# Side-chain substitutions in a minibinder against MraZ

A phenylalanine on a loop of the target, the transcriptional regulator MraZ from Bacteroidota, lay against five hydrophobic side chains of a 90-residue minibinder. All structures and outcomes described here were computed, not measured, and real binding may differ.

Target sequence: MTTLLGEYAATLDVRGRFLFPVGLKNQLPEPERERFVINRGFETCLTLYPMKTWDPLFAKVNGLNEFDPKQREFKRAFLNGATYVEPDAAGRILLPPTLKLYAEMTKEIVLMASGDKIEIWDSNKYKQFFDSISSDALSDLGNQVLGGGSDPLKN

Starting binder: SSPSAEISREMNEFLMRLLFGPDLGEYTISEQIAEARRLLRLARRELRRLAREARRSGGEARARYEAEARRIRRLIFWMELVLAYLEEQQ

A model of the two together, with the target as the first chain:
Amino acid sequence: MTTLLGEYAATLDVRGRFLFPVGLKNQLPEPERERFVINRGFETCLTLYPMKTWDPLFAKVNGLNEFDPKQREFKRAFLNGATYVEPDAAGRILLPPTLKLYAEMTKEIVLMASGDKIEIWDSNKYKQFFDSISSDALSDLGNQVLGGGSDPLKN
Amino acid sequence: SSPSAEISREMNEFLMRLLFGPDLGEYTISEQIAEARRLLRLARRELRRLAREARRSGGEARARYEAEARRIRRLIFWMELVLAYLEEQQ
Repeated sequence: MTTLLGEYAATLDVRGRFLFPVGLKNQLPEPERERFVINRGFETCLTLYPMKTWDPLFAKVNGLNEFDPKQREFKRAFLNGATYVEPDAAGRILLPPTLKLYAEMTKEIVLMASGDKIEIWDSNKYKQFFDSISSDALSDLGNQVLGGGSDPLKN
Repeated sequence: SSPSAEISREMNEFLMRLLFGPDLGEYTISEQIAEARRLLRLARRELRRLAREARRSGGEARARYEAEARRIRRLIFWMELVLAYLEEQQ
């Protein structure tokens, strides 16, 4: 399993395409650069899956019991809107319009590596999420400073 | 961190572990159900708090509470479906 790293800014063009970041592309084995699945995230975001990540997940979700109303509902909710996407010759990916709407995307987006998959966020939504995390990081920094941040012997 | 951010993070982590994590070796279906129910209780309580704060606010503050409420509602939607699935597995 490939573990992806990094956070990348990108811009949607007027047709809803973005350039797939070279930094993410270079982390993927060559066969995994040709096709992805894009779907709704649990947050106000999308998830972009390399096929190696998608296939086992799809097998798990597709194996749910269709005759159980709740399992059928989850299966439908999770799989609804899942779409194969392929970078074009310029390396751009088209966001399906319904998914763009789901994630409330405007123009500036962030692609964030998340294990063996990629989350795609509207930049403003991502900043709101990051600011929430930064409050915890700021508290942790304060603890580090109180715990011995300065070294008086180095003057 | 805010209570809203913490419960949203916990719900997201639970959903991510369930769908994308390795098999749940140490955790039973009963333990997963209990955790899902705990998170849902906390999330529903926080949703009520956000609704109250939004009603008492205007401008940017109200918009922030409403955005947090939308985020929690989306996570509750997924959590409720997953909980129903887990309960059928018992």

That residue, target Phe42, met Leu15, Met16 and Leu19 from the binder's first helix and Leu75 and Trp78 from its third. Target Leu57, Phe74 and Phe78 extended the nonpolar surface, while target Glu43 and Glu104 formed salt bridges with binder Arg71 and Arg74. Each trial was built on, and compared with, the best design so far, called the parent.

Trial 1. Predicted affinity following F20W, with the parent as reference, was maintained. On the first helix, Phe20 had rested against target Tyr49, Leu57 and Lys117. Tryptophan kept all three and also reached target Phe42, so the larger ring apparently fitted without adding much. The substitution was not kept.

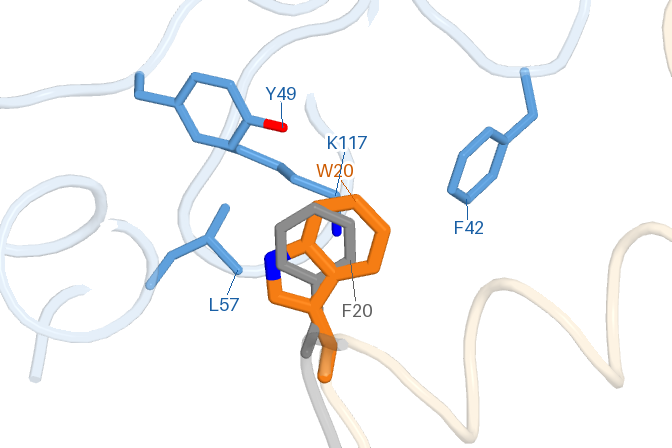
F20W, with the old side chain in gray, the new one in orange, and target Phe42, Tyr49, Leu57 and Lys117 in blue. The close-ups each come from a single predicted structure, whose polar contacts are dashed; some don't hold up in repeat predictions, and the text doesn't count them.

Trial 2. Engineered into the parent, S1R, M16A and F20W preserved predicted binding. At the binder's tip, Arg1 lost serine's hydrogen bonds to target Asp136, and Ala16 gave up methionine's contacts with target Phe42 and Lys117. Trp20 again reached Phe42, and binder Asn12 gained a hydrogen bond to target Glu43. Gains may have offset losses, and the parent stayed unchanged.

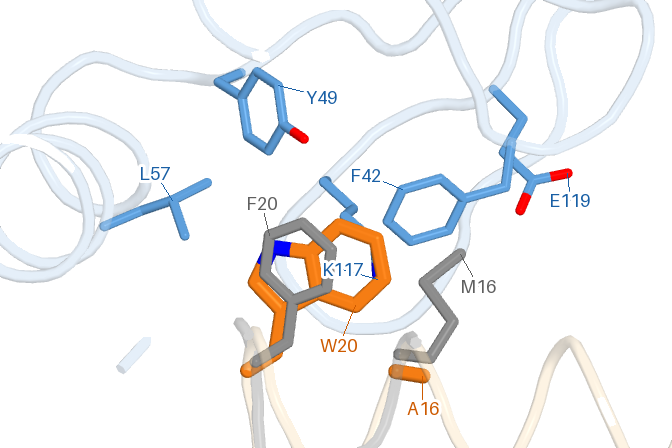
F20W and M16A beside target Phe42, Tyr49, Leu57 and Lys117.

Trial 3. The variant carrying F20M, F77W and E88S, modelled with the target, was seemingly a stronger binder. Met20 retained only target Leu57, while Trp77 on the third helix settled against target Ala77, which phenylalanine had merely grazed. Binder Glu88 had sat near the likewise negative target Asp68, whereas serine hydrogen-bonded to it and touched target Lys70. Relief of that repulsion was a plausible benefit, though no substitution was tested alone. All three were carried forward.

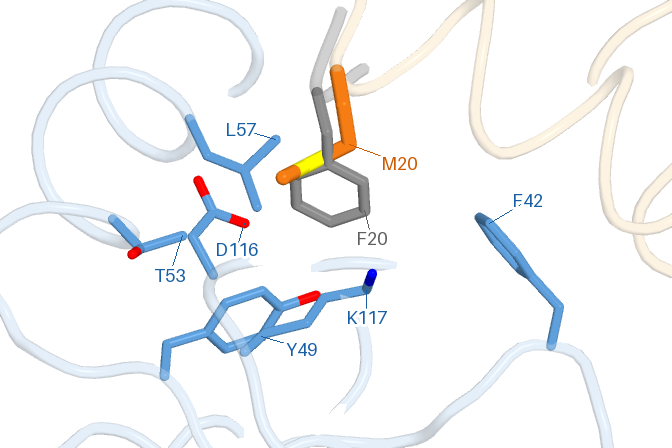
F20M among target Phe42, Tyr49, Leu57 and Lys117.

Trial 4. After L18W, the binder was predicted to bind far more tightly. Leu18, on the first helix, had offered only a backbone hydrogen bond to target Lys60. Tryptophan kept it and lay against Lys60 and target Phe74, probably because a broad ring suits both a lysine's hydrocarbon stem and another aromatic. The binder shifted, bringing its Arg64 to target Gln128 and its Glu68 to target Phe129, although its Leu19 lost contact with Lys60 and Phe74. This variant became the parent.

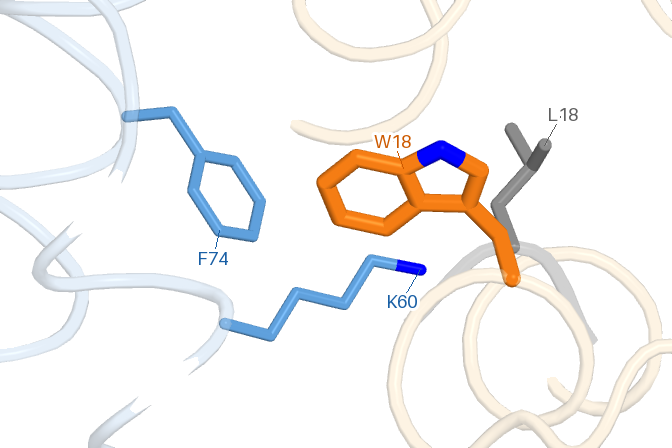
L18W with target Lys60 and Phe74.

Trial 5. Computed affinity following M16L fell far below the parent's. Leucine touched target Phe42 and Lys117 just as methionine had, so the local contacts did not explain the drop. However, the binder moved and lost its hold on target Gln128 and Phe129. Since alanine had been tolerated in trial 2, albeit with other substitutions and an earlier parent, leucine's branched shape may have mattered more than methionine's absence.

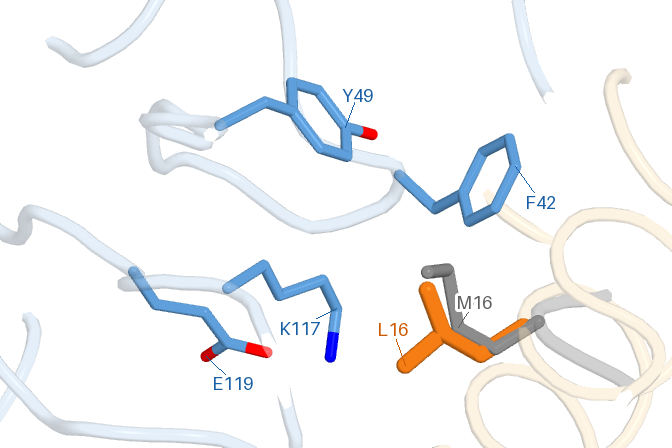
M16L near target Phe42, Tyr49, Lys117 and Glu119.

Trial 6. Introduced into the parent, L19Q greatly loosened predicted binding. Leu19 had nestled among target Phe42, Leu57 and Phe78. Glutamine kept Phe42 but left the other two, touching target Lys117 and hydrogen-bonding to target Tyr49, while the binder slid off target Gln128. The new polar bond apparently could not repay the loss of hydrophobic packing.

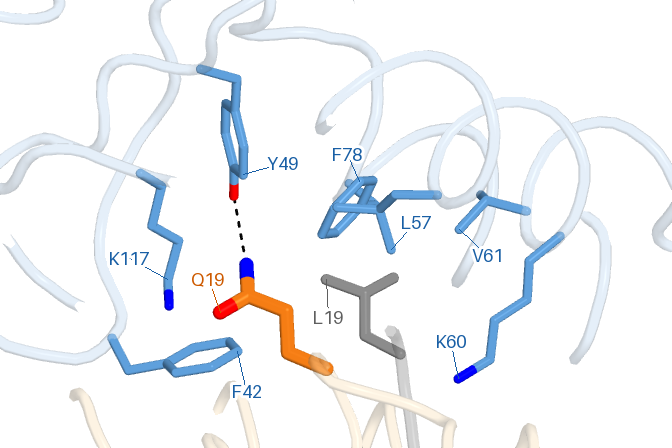
L19Q with target Phe42, Tyr49, Leu57, Phe78 and Lys117.

Trial 7. Modelled in complex, the variant with L15W, L19Y and M20W appeared to be a far weaker binder. The original residues had together covered target Phe42, Leu57, Phe78 and Lys117. The variant could not be placed reliably, so its contacts were unknown. Three larger rings may have overcrowded the first helix's binding face, but none could be blamed individually.

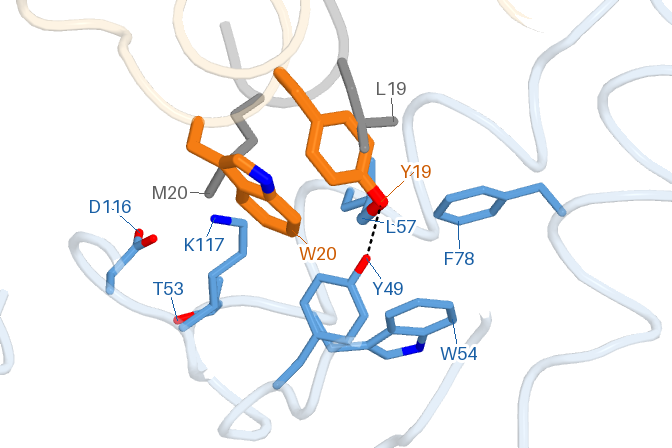
L19Y and M20W with target Tyr49, Leu57, Phe78 and Lys117.

Trial 8. After L15K, the binder was expected to bind much more loosely. Lysine still lay against target Phe42, as leucine had, but the binder changed position and its contacts with target Gln128 and Phe129 disappeared. Lysine's stem can pack against a ring, yet its charged tip needs water or a partner, which may have made it a poor fit here.

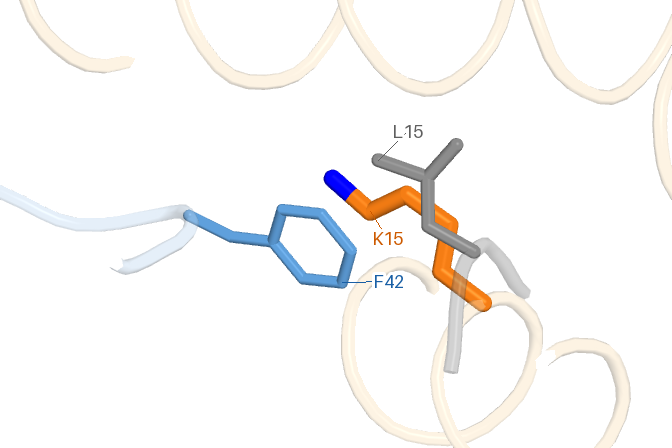
L15K beside target Phe42.

Trial 9. Predicted affinity following R74L stayed level with the parent's. On the third helix, Arg74 had formed a salt bridge with target Glu104 and a hydrogen bond to the backbone of target Tyr102. Leucine lost both, but remained against target Thr44 and Tyr102 and added target Glu43. The polar links may have been worth little, as is common where water competes for them. The parent was retained.

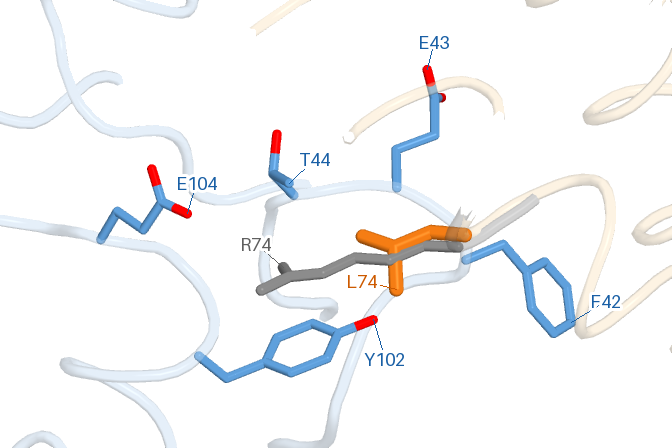
R74L with target Glu43, Thr44, Tyr102 and Glu104.

Trial 10. Built into the parent, L15M, R71W and W78F sharply weakened modelled binding. Leu15 had touched target Phe42, Arg71 had paired with target Glu43, and Trp78 had spanned target Phe42, Phe74, Ala77 and Phe78. No trustworthy arrangement emerged for the new complex. Removing a charge pair and shrinking a central ring were both plausible costs, but the three substitutions could not be separated.

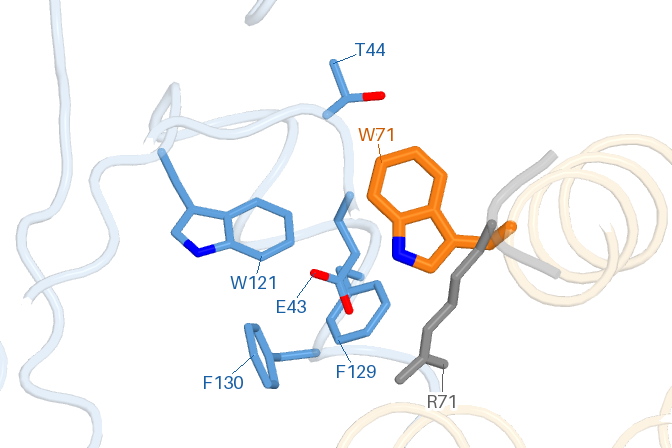
R71W near target Glu43, Thr44, Trp121 and Phe129.

Trial 11. The variant combining M16R, R64E and R70N looked much weaker in the modelled complex. Arg16 only brushed target Phe42 and no longer lay against target Lys117, whose positive charge it shared. On the third helix, Glu64 lost arginine's hydrogen bond and packing with target Gln128. Asn70 escaped a like charge at target Lys125 but forfeited a salt bridge with target Glu104. Any of these losses could have contributed.

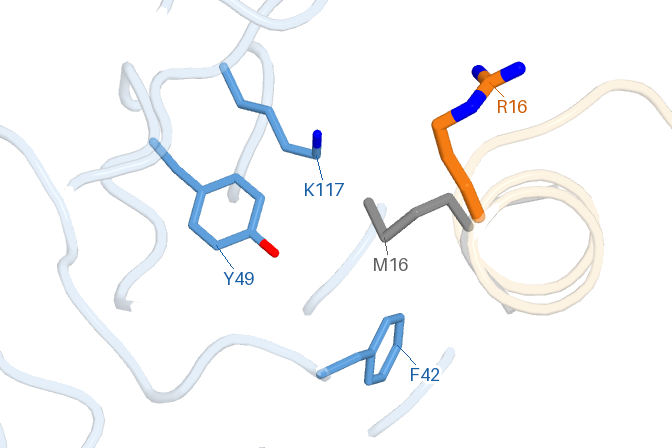
M16R with target Phe42, Tyr49 and Lys117.

Trial 12. After R74A, the binder was predicted to bind as before. Alanine only skimmed target Phe42, Glu43 and Tyr102, giving up arginine's packing and its polar bonds to target Tyr102 and Glu104. Together with R74L, this suggested that binder position 74 needed neither charge nor bulk, however well connected it looked. The parent again stood.

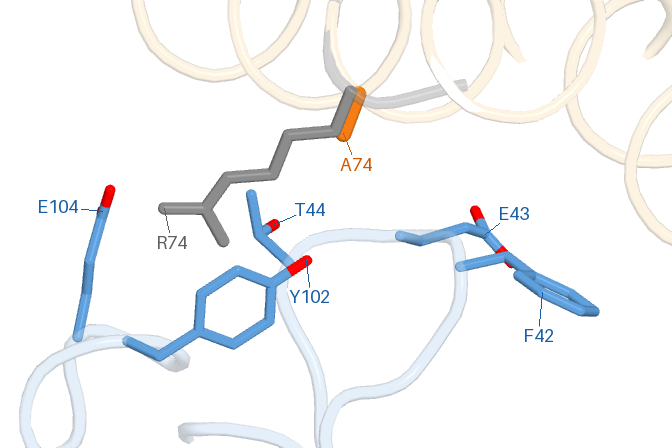
R74A beside target Phe42, Glu43, Thr44, Tyr102 and Glu104.

Trial 13. Expected affinity following R71N, W77Y and W78E dropped steeply relative to the parent. Arg71 had bridged to target Glu43, Trp77 had leaned on target Glu73 and Ala77, and Trp78 had sat among three target phenylalanines. The new placement was too uncertain to interpret. Burying glutamate among those rings would probably be costly, although this trial did not isolate that effect.

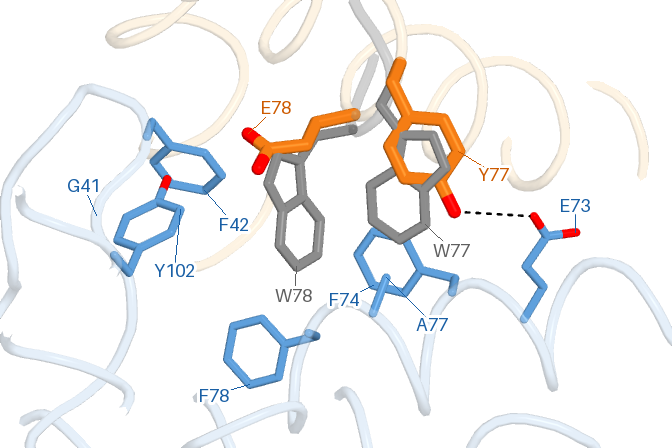
W78E and W77Y with target Phe42, Glu73, Phe74, Ala77 and Phe78.

Trial 14. Placed in the parent, L81M loosened computed binding by a wide margin. Leu81, on the third helix, had fitted against target Lys70, Glu73 and Phe74. Methionine kept the last two but lost Lys70, and the distant contacts with target Gln128 and Phe129 also vanished. The small local change hardly explained so large an effect, though the less flexible leucine may have steadied the helix.

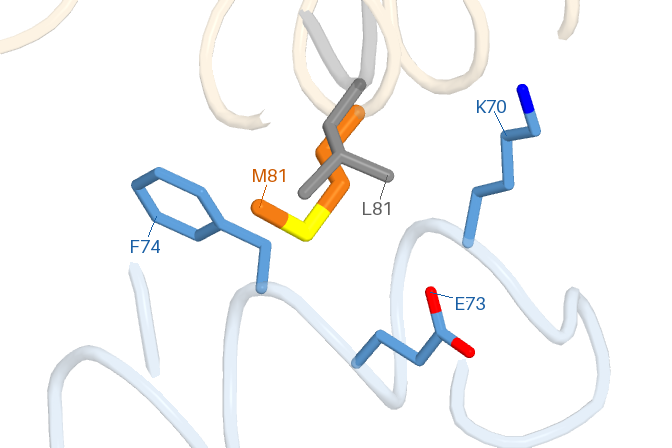
L81M alongside target Lys70, Glu73 and Phe74.

Trial 15. The variant with L19F, R64Y and S88V, modelled on the target, was seemingly a far weaker binder. Phe19 kept leucine's partners and added target Phe74. Tyr64 let go of target Gln128, and Val88 pressed a nonpolar group against target Asp68, which serine had touched only lightly in this parent. The binder also shifted, separating its Met20 from target Leu57. The larger ring may have displaced it, but either other substitution could have been responsible.

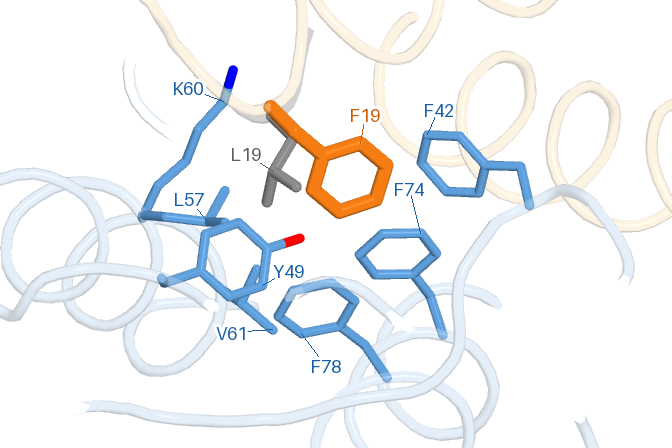
L19F among target Phe42, Leu57, Phe74 and Phe78.

Trial 16. After W77F, the binder was predicted to bind more tightly. The restored phenylalanine stayed against target Ala77 without tryptophan's contact with target Glu73, and binder Ala67 gained a contact with target Phe129. The smaller ring perhaps let the third helix seat better. This also hinted that F77W had not driven the gain in trial 3, although the parent had changed since then. The substitution was kept.

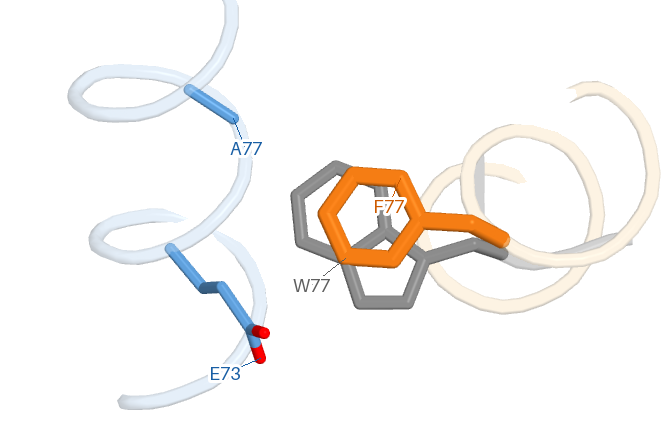
W77F with target Glu73 and Ala77.

The best design came from trial 16. It differed from the start by L18W, F20M and E88S, had a confidently modelled interface, and was predicted to bind far better.

Final binder: SSPSAEISREMNEFLMRWLMGPDLGEYTISEQIAEARRLLRLARRELRRLAREARRSGGEARARYEAEARRIRRLIFWMELVLAYLESQQ

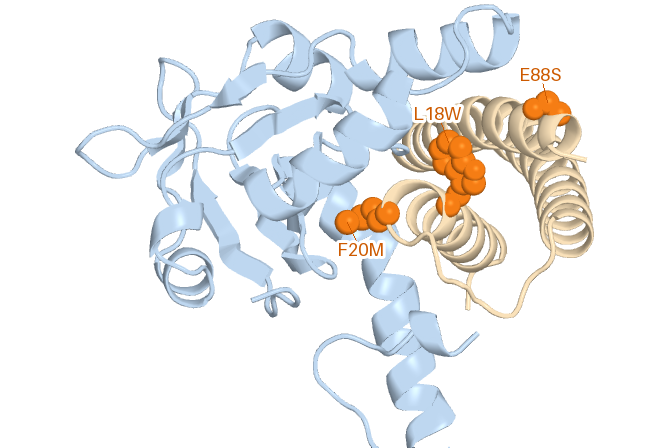
The whole final complex, with the target in pale blue, the binder in pale orange, and side chains that differ from the start as orange spheres.

Overall, the predictions favored a closely fitted hydrophobic face over target Phe42, Leu57, Phe74 and Phe78. On the binder's first helix, that meant leucines at 15 and 19, methionine at 16, and tryptophan at 18 to cover target Lys60 and Phe74. Position 20 accepted methionine or, in the starting design, a large aromatic. On the third helix, the predictions preferred phenylalanine to tryptophan at 77 and leucine to methionine at 81. Binder Trp78 in the aromatic cluster, Arg71 opposite target Glu43, and a small neutral residue at 88 near target Asp68 belonged to the best design, but were varied only in combinations. Binder position 74 tolerated arginine, leucine or alanine.

The changes to avoid, on these predictions, were charged or polar residues at binder positions 15 and 19, several bulky additions to the first helix at once, and even the mild-looking exchanges of leucine and methionine at 16 and 81. Every weakened variant that could be placed had lost contact with target Gln128, and most had also lost binder Glu68's contact with target Phe129. The favored binder therefore covered the hydrophobic patch while keeping its third helix within reach of those two residues.